What a Nanobody Needs to Hold a Bacterial DUF503 Domain

The patch of target in play here is mixed ground. Phe11 offers an aromatic face on a strand, with Ala13 and Tyr14 in the loop just after it. Alongside runs a second strand, Ala83 to Ser86, with His88 a little further on, and its exposed backbone can take hydrogen bonds. Asn78, at the end of a helix, and the loop residues Tyr80, Pro81 and Glu82 border the patch, and Gln50 lies on another side.

The target is a DUF503 domain-containing protein from bacteria, and the binder is a nanobody, a single antibody domain that grips with three loops called CDR1, CDR2 and CDR3. Every structure and binding effect described here is computed, not measured in a laboratory, so whether any of these designs really binds is unknown. Numbering simply counts along each chain as shown, not by an antibody scheme.

Target sequence: MIIGVLTLDFFLAYSHSLKEKRRFINSFIGRIQHRFNVSVSEVDFQDSWQRARIAVALVNSEGSMVRQVMDKILAEANDYPEAVLSGHKLDLY

Starting nanobody: QVQLQESGGGLVQAGGSLRLSCAASGSTISKYAMTWYRQAPGKQREWVATMKPDGTTFYASSVEGRFTLSRDNAKNTVYLQMNSLKPEDTAVYYCNLNGRYARYWGQGTQVTVSS

Predicted complex (target, then binder):
Amino acid sequence: MIIGVLTLDFFLAYSHSLKEKRRFINSFIGRIQHRFNVSVSEVDFQDSWQRARIAVALVNSEGSMVRQVMDKILAEANDYPEAVLSGHKLDLY
Amino acid sequence: QVQLQESGGGLVQAGGSLRLSCAASGSTISKYAMTWYRQAPGKQREWVATMKPDGTTFYASSVEGRFTLSRDNAKNTVYLQMNSLKPEDTAVYYCNLNGRYARYWGQGTQVTVSS
């Protein structure tokens, strides 16, 4: 059993309010949940209008499958126009 | 189509300075966030600094106080002034433009800081 956790740090270069941040967060989380069979949530910086930390979790029998899914999610995160991906980390358990 | 060209990398002694340039074509840099990333061999790509369209700048904690972003809108160019360089700053430095529909990347410029 392999549990993967991908942590994504975003800097929101165009955000001027918590409301604008929530639009990005809801759009990103909604897209990931719709396209991938994963658990995803904002896990830190809820009070910041310029920062977000989002965690993605997946369980599988094979670590290679976890890595493939997380690579696709990372590509989505890097190609999202209104956000700067300022960090990421993949942990396997 | 948007193209970014980095320049100004090189070899420098610890404590030295370099200025990187990122010249853009096919887009106006002042309309979008401009970001520098770096990647050392065997490491993940690391965020360095971002300039917002309004000119406000933000830096990673590892470079704050030593690196300065600026831009010249007439030349459509962003600069990264790197002072007090350390061996840990050795990496390929990439310029990035956050467009409305995609991100655009340059080819990178090598910075090597010798001890």

In the starting model, CDR2 covers the Phe11 side: Thr50 and Phe58 pack against Phe11, Lys52 against Ala13, and Pro53 against Tyr14. In CDR3, Asn98 and Arg103 hydrogen-bond to the target's backbone. Framework residues Tyr37, Gln44 and Trp47 reach Leu85, His88 and Ser86. This is the first current lead, and each step is judged against whichever design holds that place.

Real talk, is leucine in place of Arg100 bad news for binding?

Prediction: Yes, binding suffers. Arg100 sits in CDR3, where it only grazes the target's Pro81. Leucine removes the positive charge and the long polar side chain, which is probably what costs the design, though so slight a contact does not fully explain it. The model finds no reliable pose for the variant, so its new contacts are unknown. The lead stays unchanged.

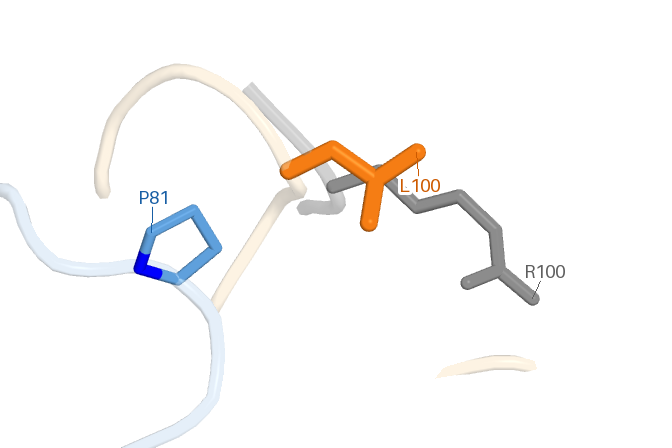
Leucine in place of Arg100, laid onto the earlier design's pose, with the old side chain in gray, the new one in orange and the target's Pro81 in blue. Throughout, dashed lines are the polar contacts of just the one model drawn; only those that persist from model to model count as bonds in the text.

True or false: the variant with phenylalanine in place of Tyr32, isoleucine in place of Pro53 and tyrosine in place of Arg100 binds the target less tightly than the current lead does.

Prediction: True, it binds less tightly. In the lead, Tyr32 in CDR1 lightly touches the target's Tyr14, Pro53 in CDR2 packs against that same tyrosine, and Arg100 brushes Pro81. The variant's pose is too uncertain to show what replaces these contacts. Loss of the charge at 100 may contribute, but the three substitutions cannot be separated. None is kept.

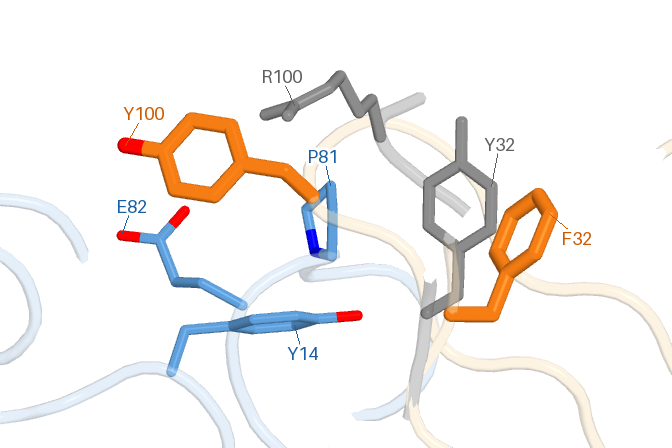
Phenylalanine in place of Tyr32 and tyrosine in place of Arg100, laid onto the earlier design's pose, near the target's Tyr14, Pro81 and Glu82.

Is the variant with tyrosine in place of Phe58, lysine in place of Ala102 and tryptophan in place of Arg103 predicted to be the better binder here?

Prediction: No, it is predicted worse. Phe58, in CDR2, packs on the target's Phe11 and Gln50. In CDR3, Ala102 has no steady contact, while the side chain of Arg103 hydrogen-bonds to the backbone of Asn78 and Ala83. Bulky tryptophan probably cannot reproduce that pair of bonds, but no dependable pose emerges to confirm it, and the blame is shared. The lead stands.

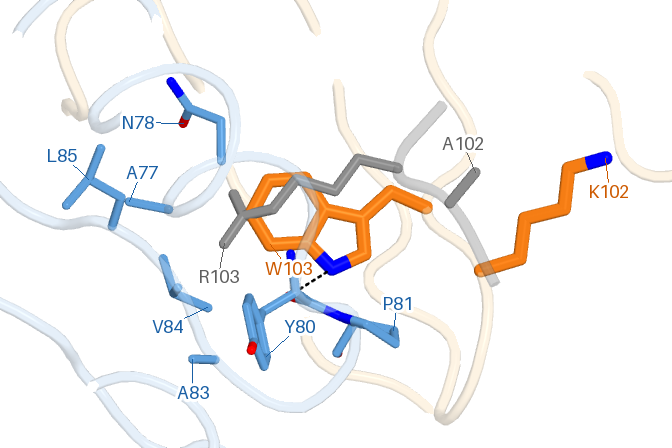
Lysine in place of Ala102 and tryptophan in place of Arg103, near the target's Ala77, Asn78, Tyr80, Pro81, Ala83, Val84 and Leu85.

Real talk, is the trio of valine in place of Thr35, arginine in place of Asn98 and tryptophan in place of Tyr101 bad news for binding?

Prediction: Yes, binding suffers. Asn98, in CDR3, is the busiest of the three: its backbone hydrogen-bonds to the target's Tyr14, and its side chain bonds to the backbone of Ala83. Thr35 in CDR1 and Tyr101 in CDR3 make only light contact, with Val84 and Pro81. Arginine is much larger and charged, so it may crowd the spot asparagine fills, though the uncertain pose leaves this open. All three are dropped.

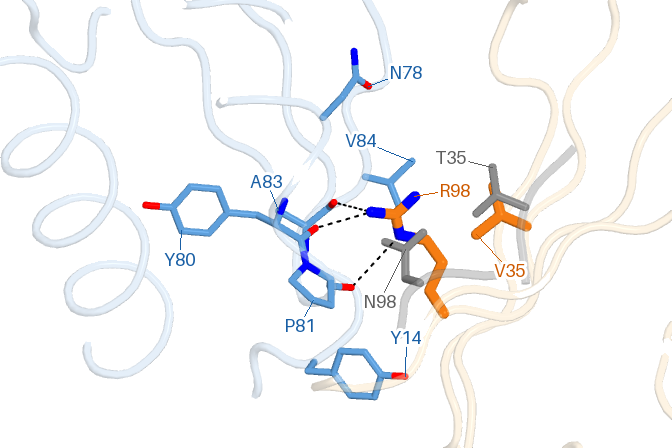
Valine in place of Thr35 and arginine in place of Asn98, near the target's Tyr14, Asn78, Tyr80, Pro81, Ala83 and Val84.

True or false: with isoleucine in place of Ala33, leucine in place of Lys52 and glutamate in place of Phe58, the nanobody binds less tightly than the current lead.

Prediction: True, it binds less tightly. Ala33, in CDR1, hydrogen-bonds through its backbone to the target's Tyr14. In CDR2, Lys52 packs on Ala13 and Phe58 on Phe11 and Gln50. Isoleucine's extra bulk could disturb the close approach at 33, but that is only one possibility among three changes, and the variant's contacts cannot be read with confidence. The lead keeps its original residues.

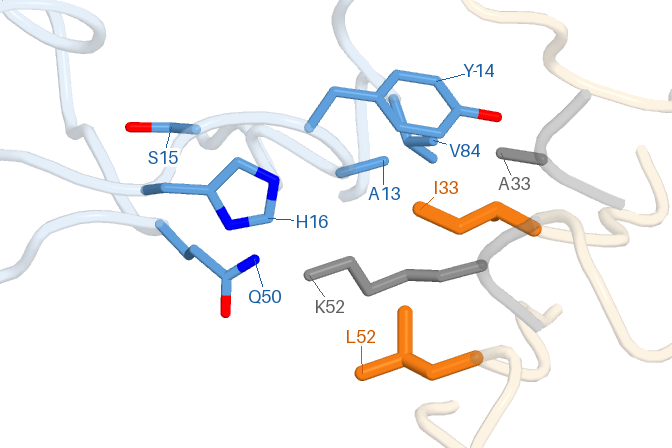
Isoleucine in place of Ala33 and leucine in place of Lys52, near the target's Ala13, Tyr14, Ser15, His16, Gln50 and Val84.

Is the variant with lysine in place of Thr35, alanine in place of Pro53 and asparagine in place of Arg103 predicted to be the better binder?

Prediction: No, it is predicted worse. Thr35 only skims the target's Val84, but Pro53 packs on Tyr14, and Arg103 holds the backbone of Asn78 and Ala83. Asparagine is shorter than arginine and probably cannot make both of those bonds. Alanine also offers less surface than proline, so the loss cannot be pinned on one residue, and the model gives no trustworthy pose. Nothing carries forward.

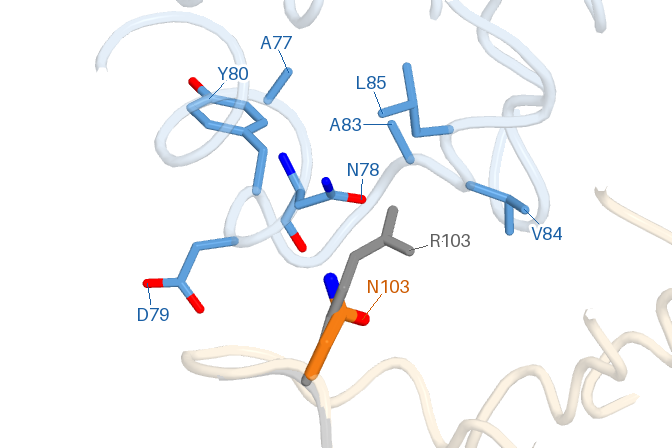
Asparagine in place of Arg103, laid onto the earlier design's pose, near the target's Ala77, Asn78, Asp79, Tyr80, Ala83, Val84 and Leu85.

Real talk, are glutamate in place of Tyr32, phenylalanine in place of Arg100 and tryptophan in place of Tyr101 bad news for binding?

Prediction: Yes, binding suffers. These positions touch the target only lightly in the lead: Tyr32 meets Tyr14, while Arg100 and Tyr101 meet Pro81. Two larger changes in character stand out, a new negative charge at 32 and a lost positive charge at 100. Either could matter, but the combination does not say which, and its pose is unresolved. The lead is untouched.

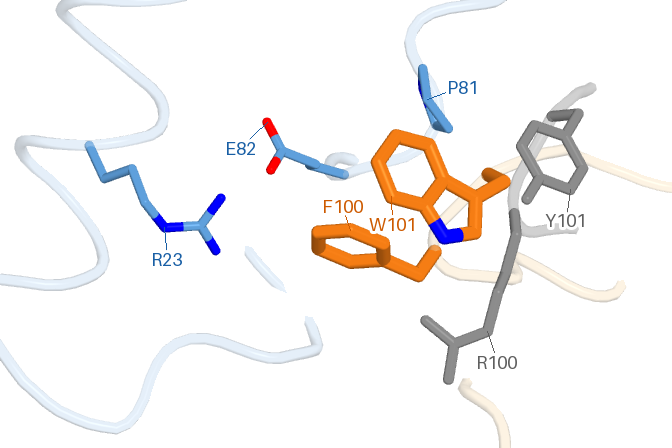
Phenylalanine in place of Arg100 and tryptophan in place of Tyr101, near the target's Arg23, Pro81 and Glu82.

True or false: the variant with methionine in place of Arg100 binds the target less tightly than the current lead does.

Prediction: True, it binds less tightly. This is a clean test of one residue. Methionine is long and flexible, like arginine, but carries no charge. Length alone therefore seems not to be enough, and the charge or polarity of arginine is the likelier asset. The light touch on the target's Pro81 does not show why, and the variant settles into no clear pose. Arg100 stays.

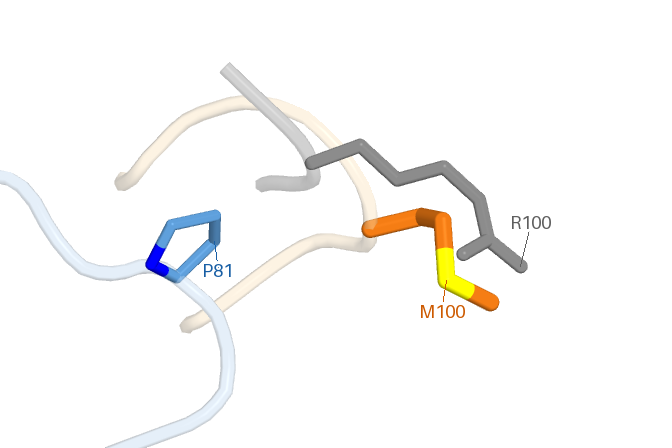
Methionine in place of Arg100, near the target's Pro81.

Is the variant with valine in place of Thr50 predicted to be the better binder here?

Prediction: No, it is predicted comparable. Thr50 sits in CDR2 and packs on the target's Phe11. Valine has nearly the same size and shape but lacks the hydroxyl group, so that group probably adds little here. The variant's own pose is not reliable enough to confirm that the packing survives. With no gain to bank, threonine remains in the lead.

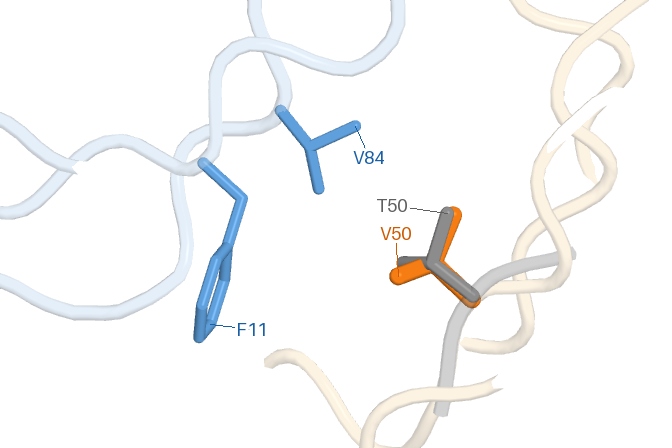
Valine in place of Thr50, near the target's Phe11 and Val84.

Real talk, is glutamate in place of Tyr32 bad news for binding?

Prediction: Yes, binding suffers. Here the CDR1 change is tested by itself. Tyr32 makes a light contact with the target's Tyr14, one aromatic residue near another. Glutamate swaps that ring for a negative charge, which is likely a poor partner for Tyr14. The model offers no confident view of the new arrangement. The lead keeps Tyr32.

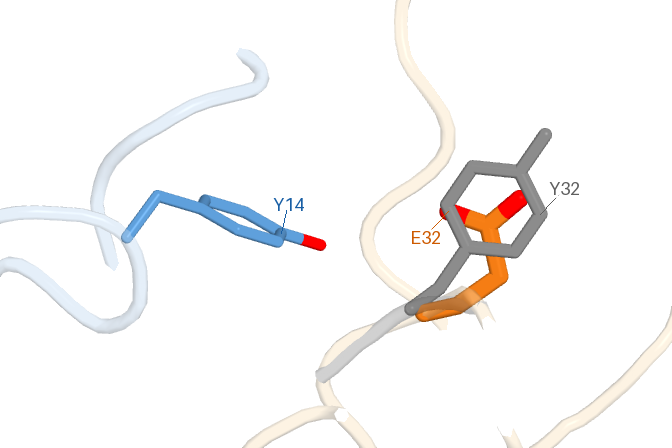
Glutamate in place of Tyr32, laid onto the earlier design's pose, near the target's Tyr14.

True or false: the variant with tyrosine in place of Gly99, aspartate in place of Tyr101 and asparagine in place of Arg103 binds less tightly than the current lead.

Prediction: True, it binds less tightly. All three lie in CDR3. Gly99 and Tyr101 brush the target's Pro81, while Arg103 bonds to the backbone of Asn78 and Ala83. Shortening the side chain at 103 probably weakens that hold, but the bulky ring at 99 and the new charge at 101 may do harm too. The pose is unclear, and the lead does not change.

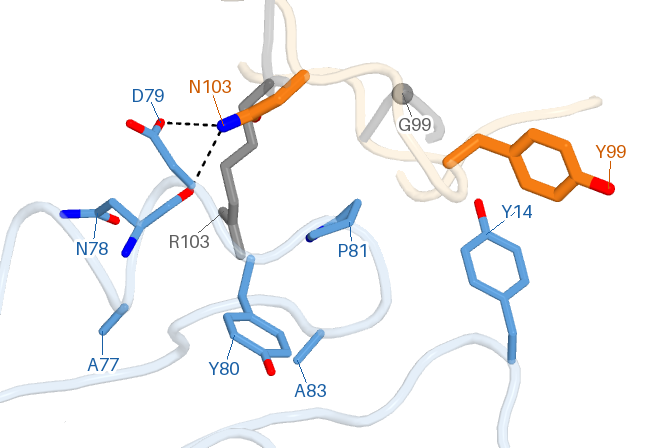
Tyrosine in place of Gly99 and asparagine in place of Arg103, near the target's Tyr14, Ala77, Asn78, Asp79, Tyr80, Pro81 and Ala83.

Is the variant with leucine in place of Tyr32, phenylalanine in place of Lys52 and glutamine in place of Asn98 predicted to be the better binder?

Prediction: Yes, it is predicted better. Lys52 packed only on the target's Ala13; Phe52 packs on Phe11, Leu12, Ala13 and Gln50, a natural role for an aromatic side chain on a largely nonpolar patch. Gln98 keeps the backbone bond to Tyr14, and its side chain now bonds to the backbone of Pro81 as well as Ala83. Leu32 still touches Tyr14 only lightly. Trp47 gains Phe11, while Gln44 loses His88 and Thr50 loses Phe11. The credit is shared, and all three substitutions enter the new lead.

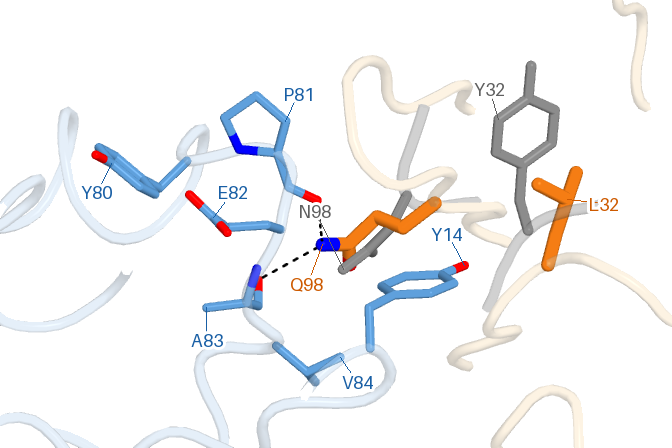
Leucine in place of Tyr32 and glutamine in place of Asn98, near the target's Tyr14, Tyr80, Pro81, Glu82, Ala83 and Val84.

Real talk, are glutamate in place of Phe52, phenylalanine in place of Pro53 and asparagine in place of Arg103 bad news for binding?

Prediction: Yes, and on a large scale: binding falls far below the current lead. Phe52 has just spread across the target's Phe11, Leu12, Ala13 and Gln50, and a charged glutamate is probably ill suited to that mostly nonpolar surface. Pro53 packs on Tyr14, and Arg103 bonds to the backbone of Asn78 and Tyr80 while packing on Asp79. With all three altered and no clear pose, their shares stay unknown. The lead holds.

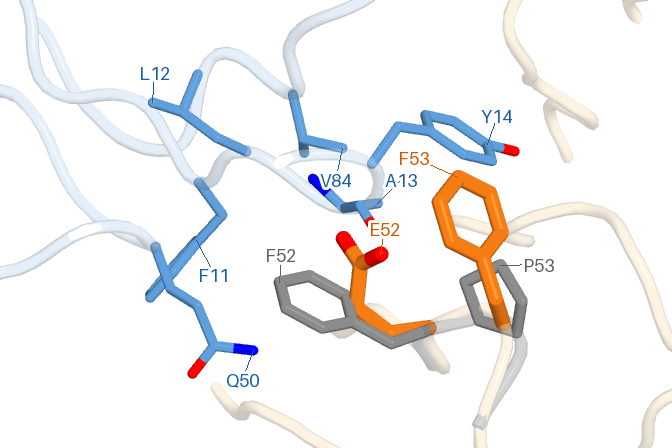
Glutamate in place of Phe52 and phenylalanine in place of Pro53, laid onto the earlier design's pose, near the target's Phe11, Leu12, Ala13, Tyr14, Gln50 and Val84.

True or false: the variant with threonine in place of Gly99 binds the target less tightly than the current lead does.

Prediction: False; it binds more tightly. Position 99, in CDR3, lightly touches the target's Tyr14, Pro81 and Glu82 both before and after. The one new contact is elsewhere, where Pro53 now packs on Ala13 too. Threonine adds a small side chain where glycine has none, which may help the loop, but the contacts do not really account for the gain. As a lone change, it earns the predicted credit, and Thr99 joins the lead.

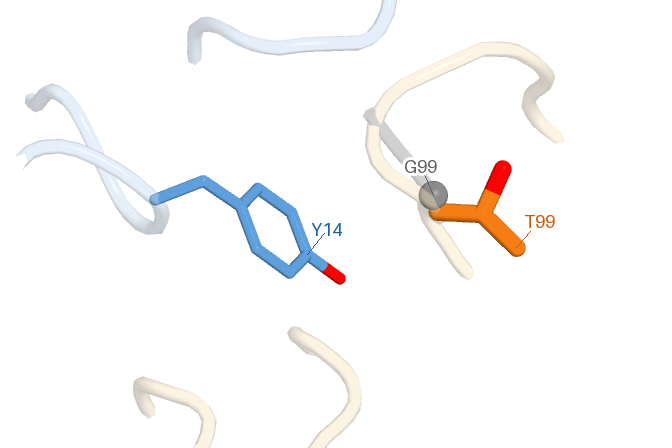
Threonine in place of Gly99, near the target's Tyr14.

Is the variant with arginine in place of Thr56, glutamate in place of Phe58 and isoleucine in place of Arg103 predicted to be the better binder here?

Prediction: Yes, it is predicted better. Ile103 gives up arginine's bonds to the backbone of Asn78, Tyr80 and Ala83, and packs on Asp79 and Pro81 instead. Its nonpolar surface against Pro81 may repay part of that loss. In CDR2, Arg56 gains a faint touch on Gln50, and Glu58 still packs on Phe11. Framework Arg45 adds a backbone bond to His88, while Phe52 lets go of Gln50. No single change can claim the gain, and all three are carried forward.

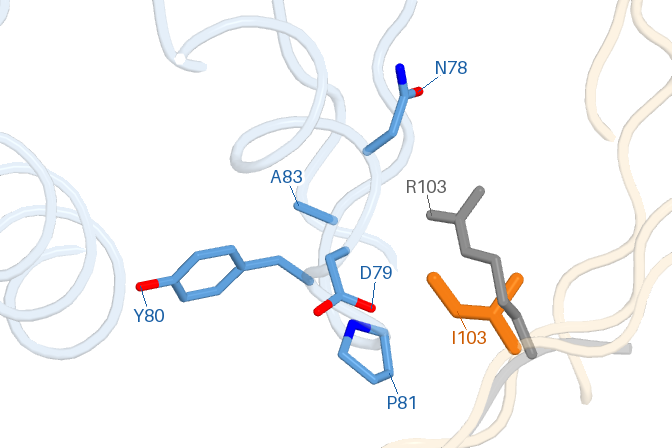
Isoleucine in place of Arg103, near the target's Asn78, Asp79, Tyr80, Pro81 and Ala83.

Real talk, is lysine in place of Glu58 bad news for binding?

Prediction: Yes, very bad: binding drops far below the current lead. Lys58 still packs on the target's Phe11, so the local contact survives. What disappears lies elsewhere, namely Arg45's backbone bond to His88 and Pro53's packing on Ala13. The swap turns a negative charge into a positive one, the likeliest root of the trouble, yet these contacts do not show what that charge acts on. Glu58 stays.

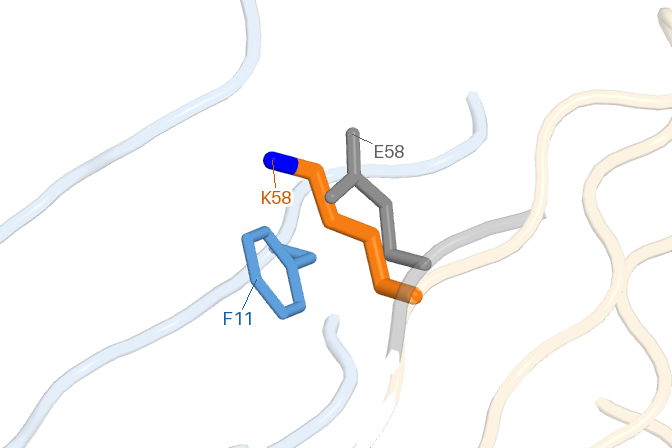
Lysine in place of Glu58, near the target's Phe11.

True or false: the variant with leucine in place of Phe52 binds the target less tightly than the current lead does.

Prediction: True, it binds less tightly. Phe52 packs on the target's Phe11 and Ala13, whereas Leu52 keeps only Ala13. Leucine is smaller and has no aromatic ring, so it probably covers Phe11 less well. The binder's Arg100 also ends up near the target's Arg23, a pairing of like charges. Because this is a single substitution, it speaks directly for phenylalanine at 52, which the lead retains.

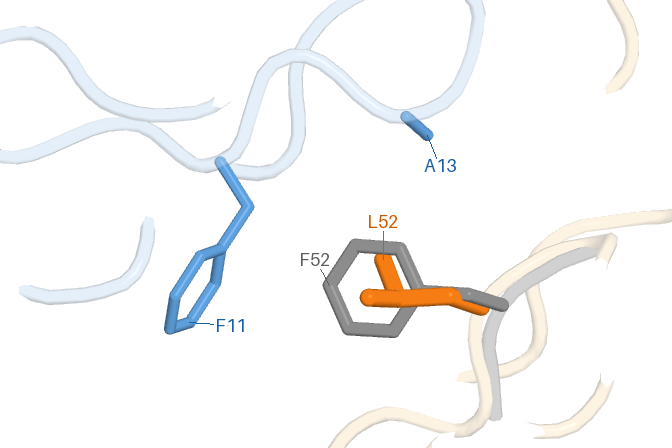
Leucine in place of Phe52, near the target's Phe11 and Ala13.

Is the variant with valine in place of Tyr101 predicted to be the better binder?

Prediction: No, it is predicted comparable. Tyr101, in CDR3, only brushes the target's Pro81, and Val101 does the same. The large aromatic ring seems to contribute little at this spot, so trimming it to a small nonpolar side chain probably gives up little. The substitution is not adopted, and Tyr101 remains.

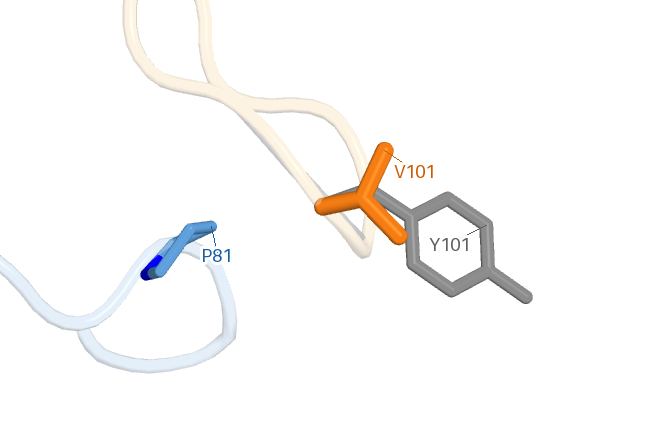
Valine in place of Tyr101, near the target's Pro81.

The best design overall is therefore the lead that came out of the step adding Arg56, Glu58 and Ile103. It also carries Leu32, Phe52, Gln98 and Thr99. It is predicted to bind far better than the starting nanobody, though its modelled interface earns only moderate confidence.

Final nanobody: QVQLQESGGGLVQAGGSLRLSCAASGSTISKLAMTWYRQAPGKQREWVATMFPDGRTEYASSVEGRFTLSRDNAKNTVYLQMNSLKPEDTAVYYCNLQTRYAIYWGQGTQVTVSS

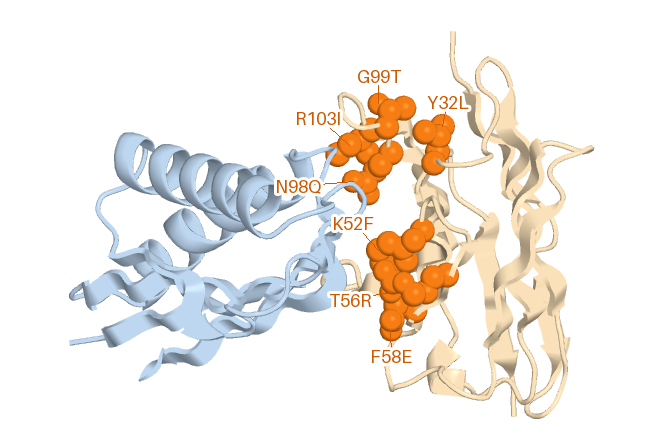
The whole final complex, with the target in pale blue, the binder in pale orange, and the side chains that differ from the start as orange spheres.

What does this target want from a binder? The predictions favor a broad nonpolar side chain at position 52, facing Phe11 and Ala13. Phenylalanine beats leucine there in a direct comparison, and glutamate appears in a much weaker combination. Pro53 beside it packs on Ala13 and Tyr14, and every combination that replaces it is predicted worse, though never in isolation.

In CDR3, position 98 suits a medium-sized polar side chain that can reach the backbone of Pro81 and Ala83. Glutamine does this in the best design, while arginine appears in a losing set. Arg100 is worth keeping: leucine and methionine each lower predicted binding on their own, and in the final model arginine bonds to the backbone of Tyr14. A small threonine at 99 is favored over glycine. At 103, isoleucine belongs to a winning combination, while asparagine and tryptophan appear only in losing ones, so a nonpolar side chain of moderate size is a reasonable but unproven choice.

Charge needs care. Avoid glutamate at 32, and avoid lysine at 58 once glutamate is there. Glutamate at 58 is less clear-cut, since it appears in both a losing and a winning set. Positions 50 and 101 look forgiving, as valine is predicted to be neutral at each. Finally, leave the supporting contacts in place: the backbone of Ala33 at Tyr14, Tyr37 at Leu85, Gln44 and Arg45 at His88, and Trp47 on Phe11 and Ser86.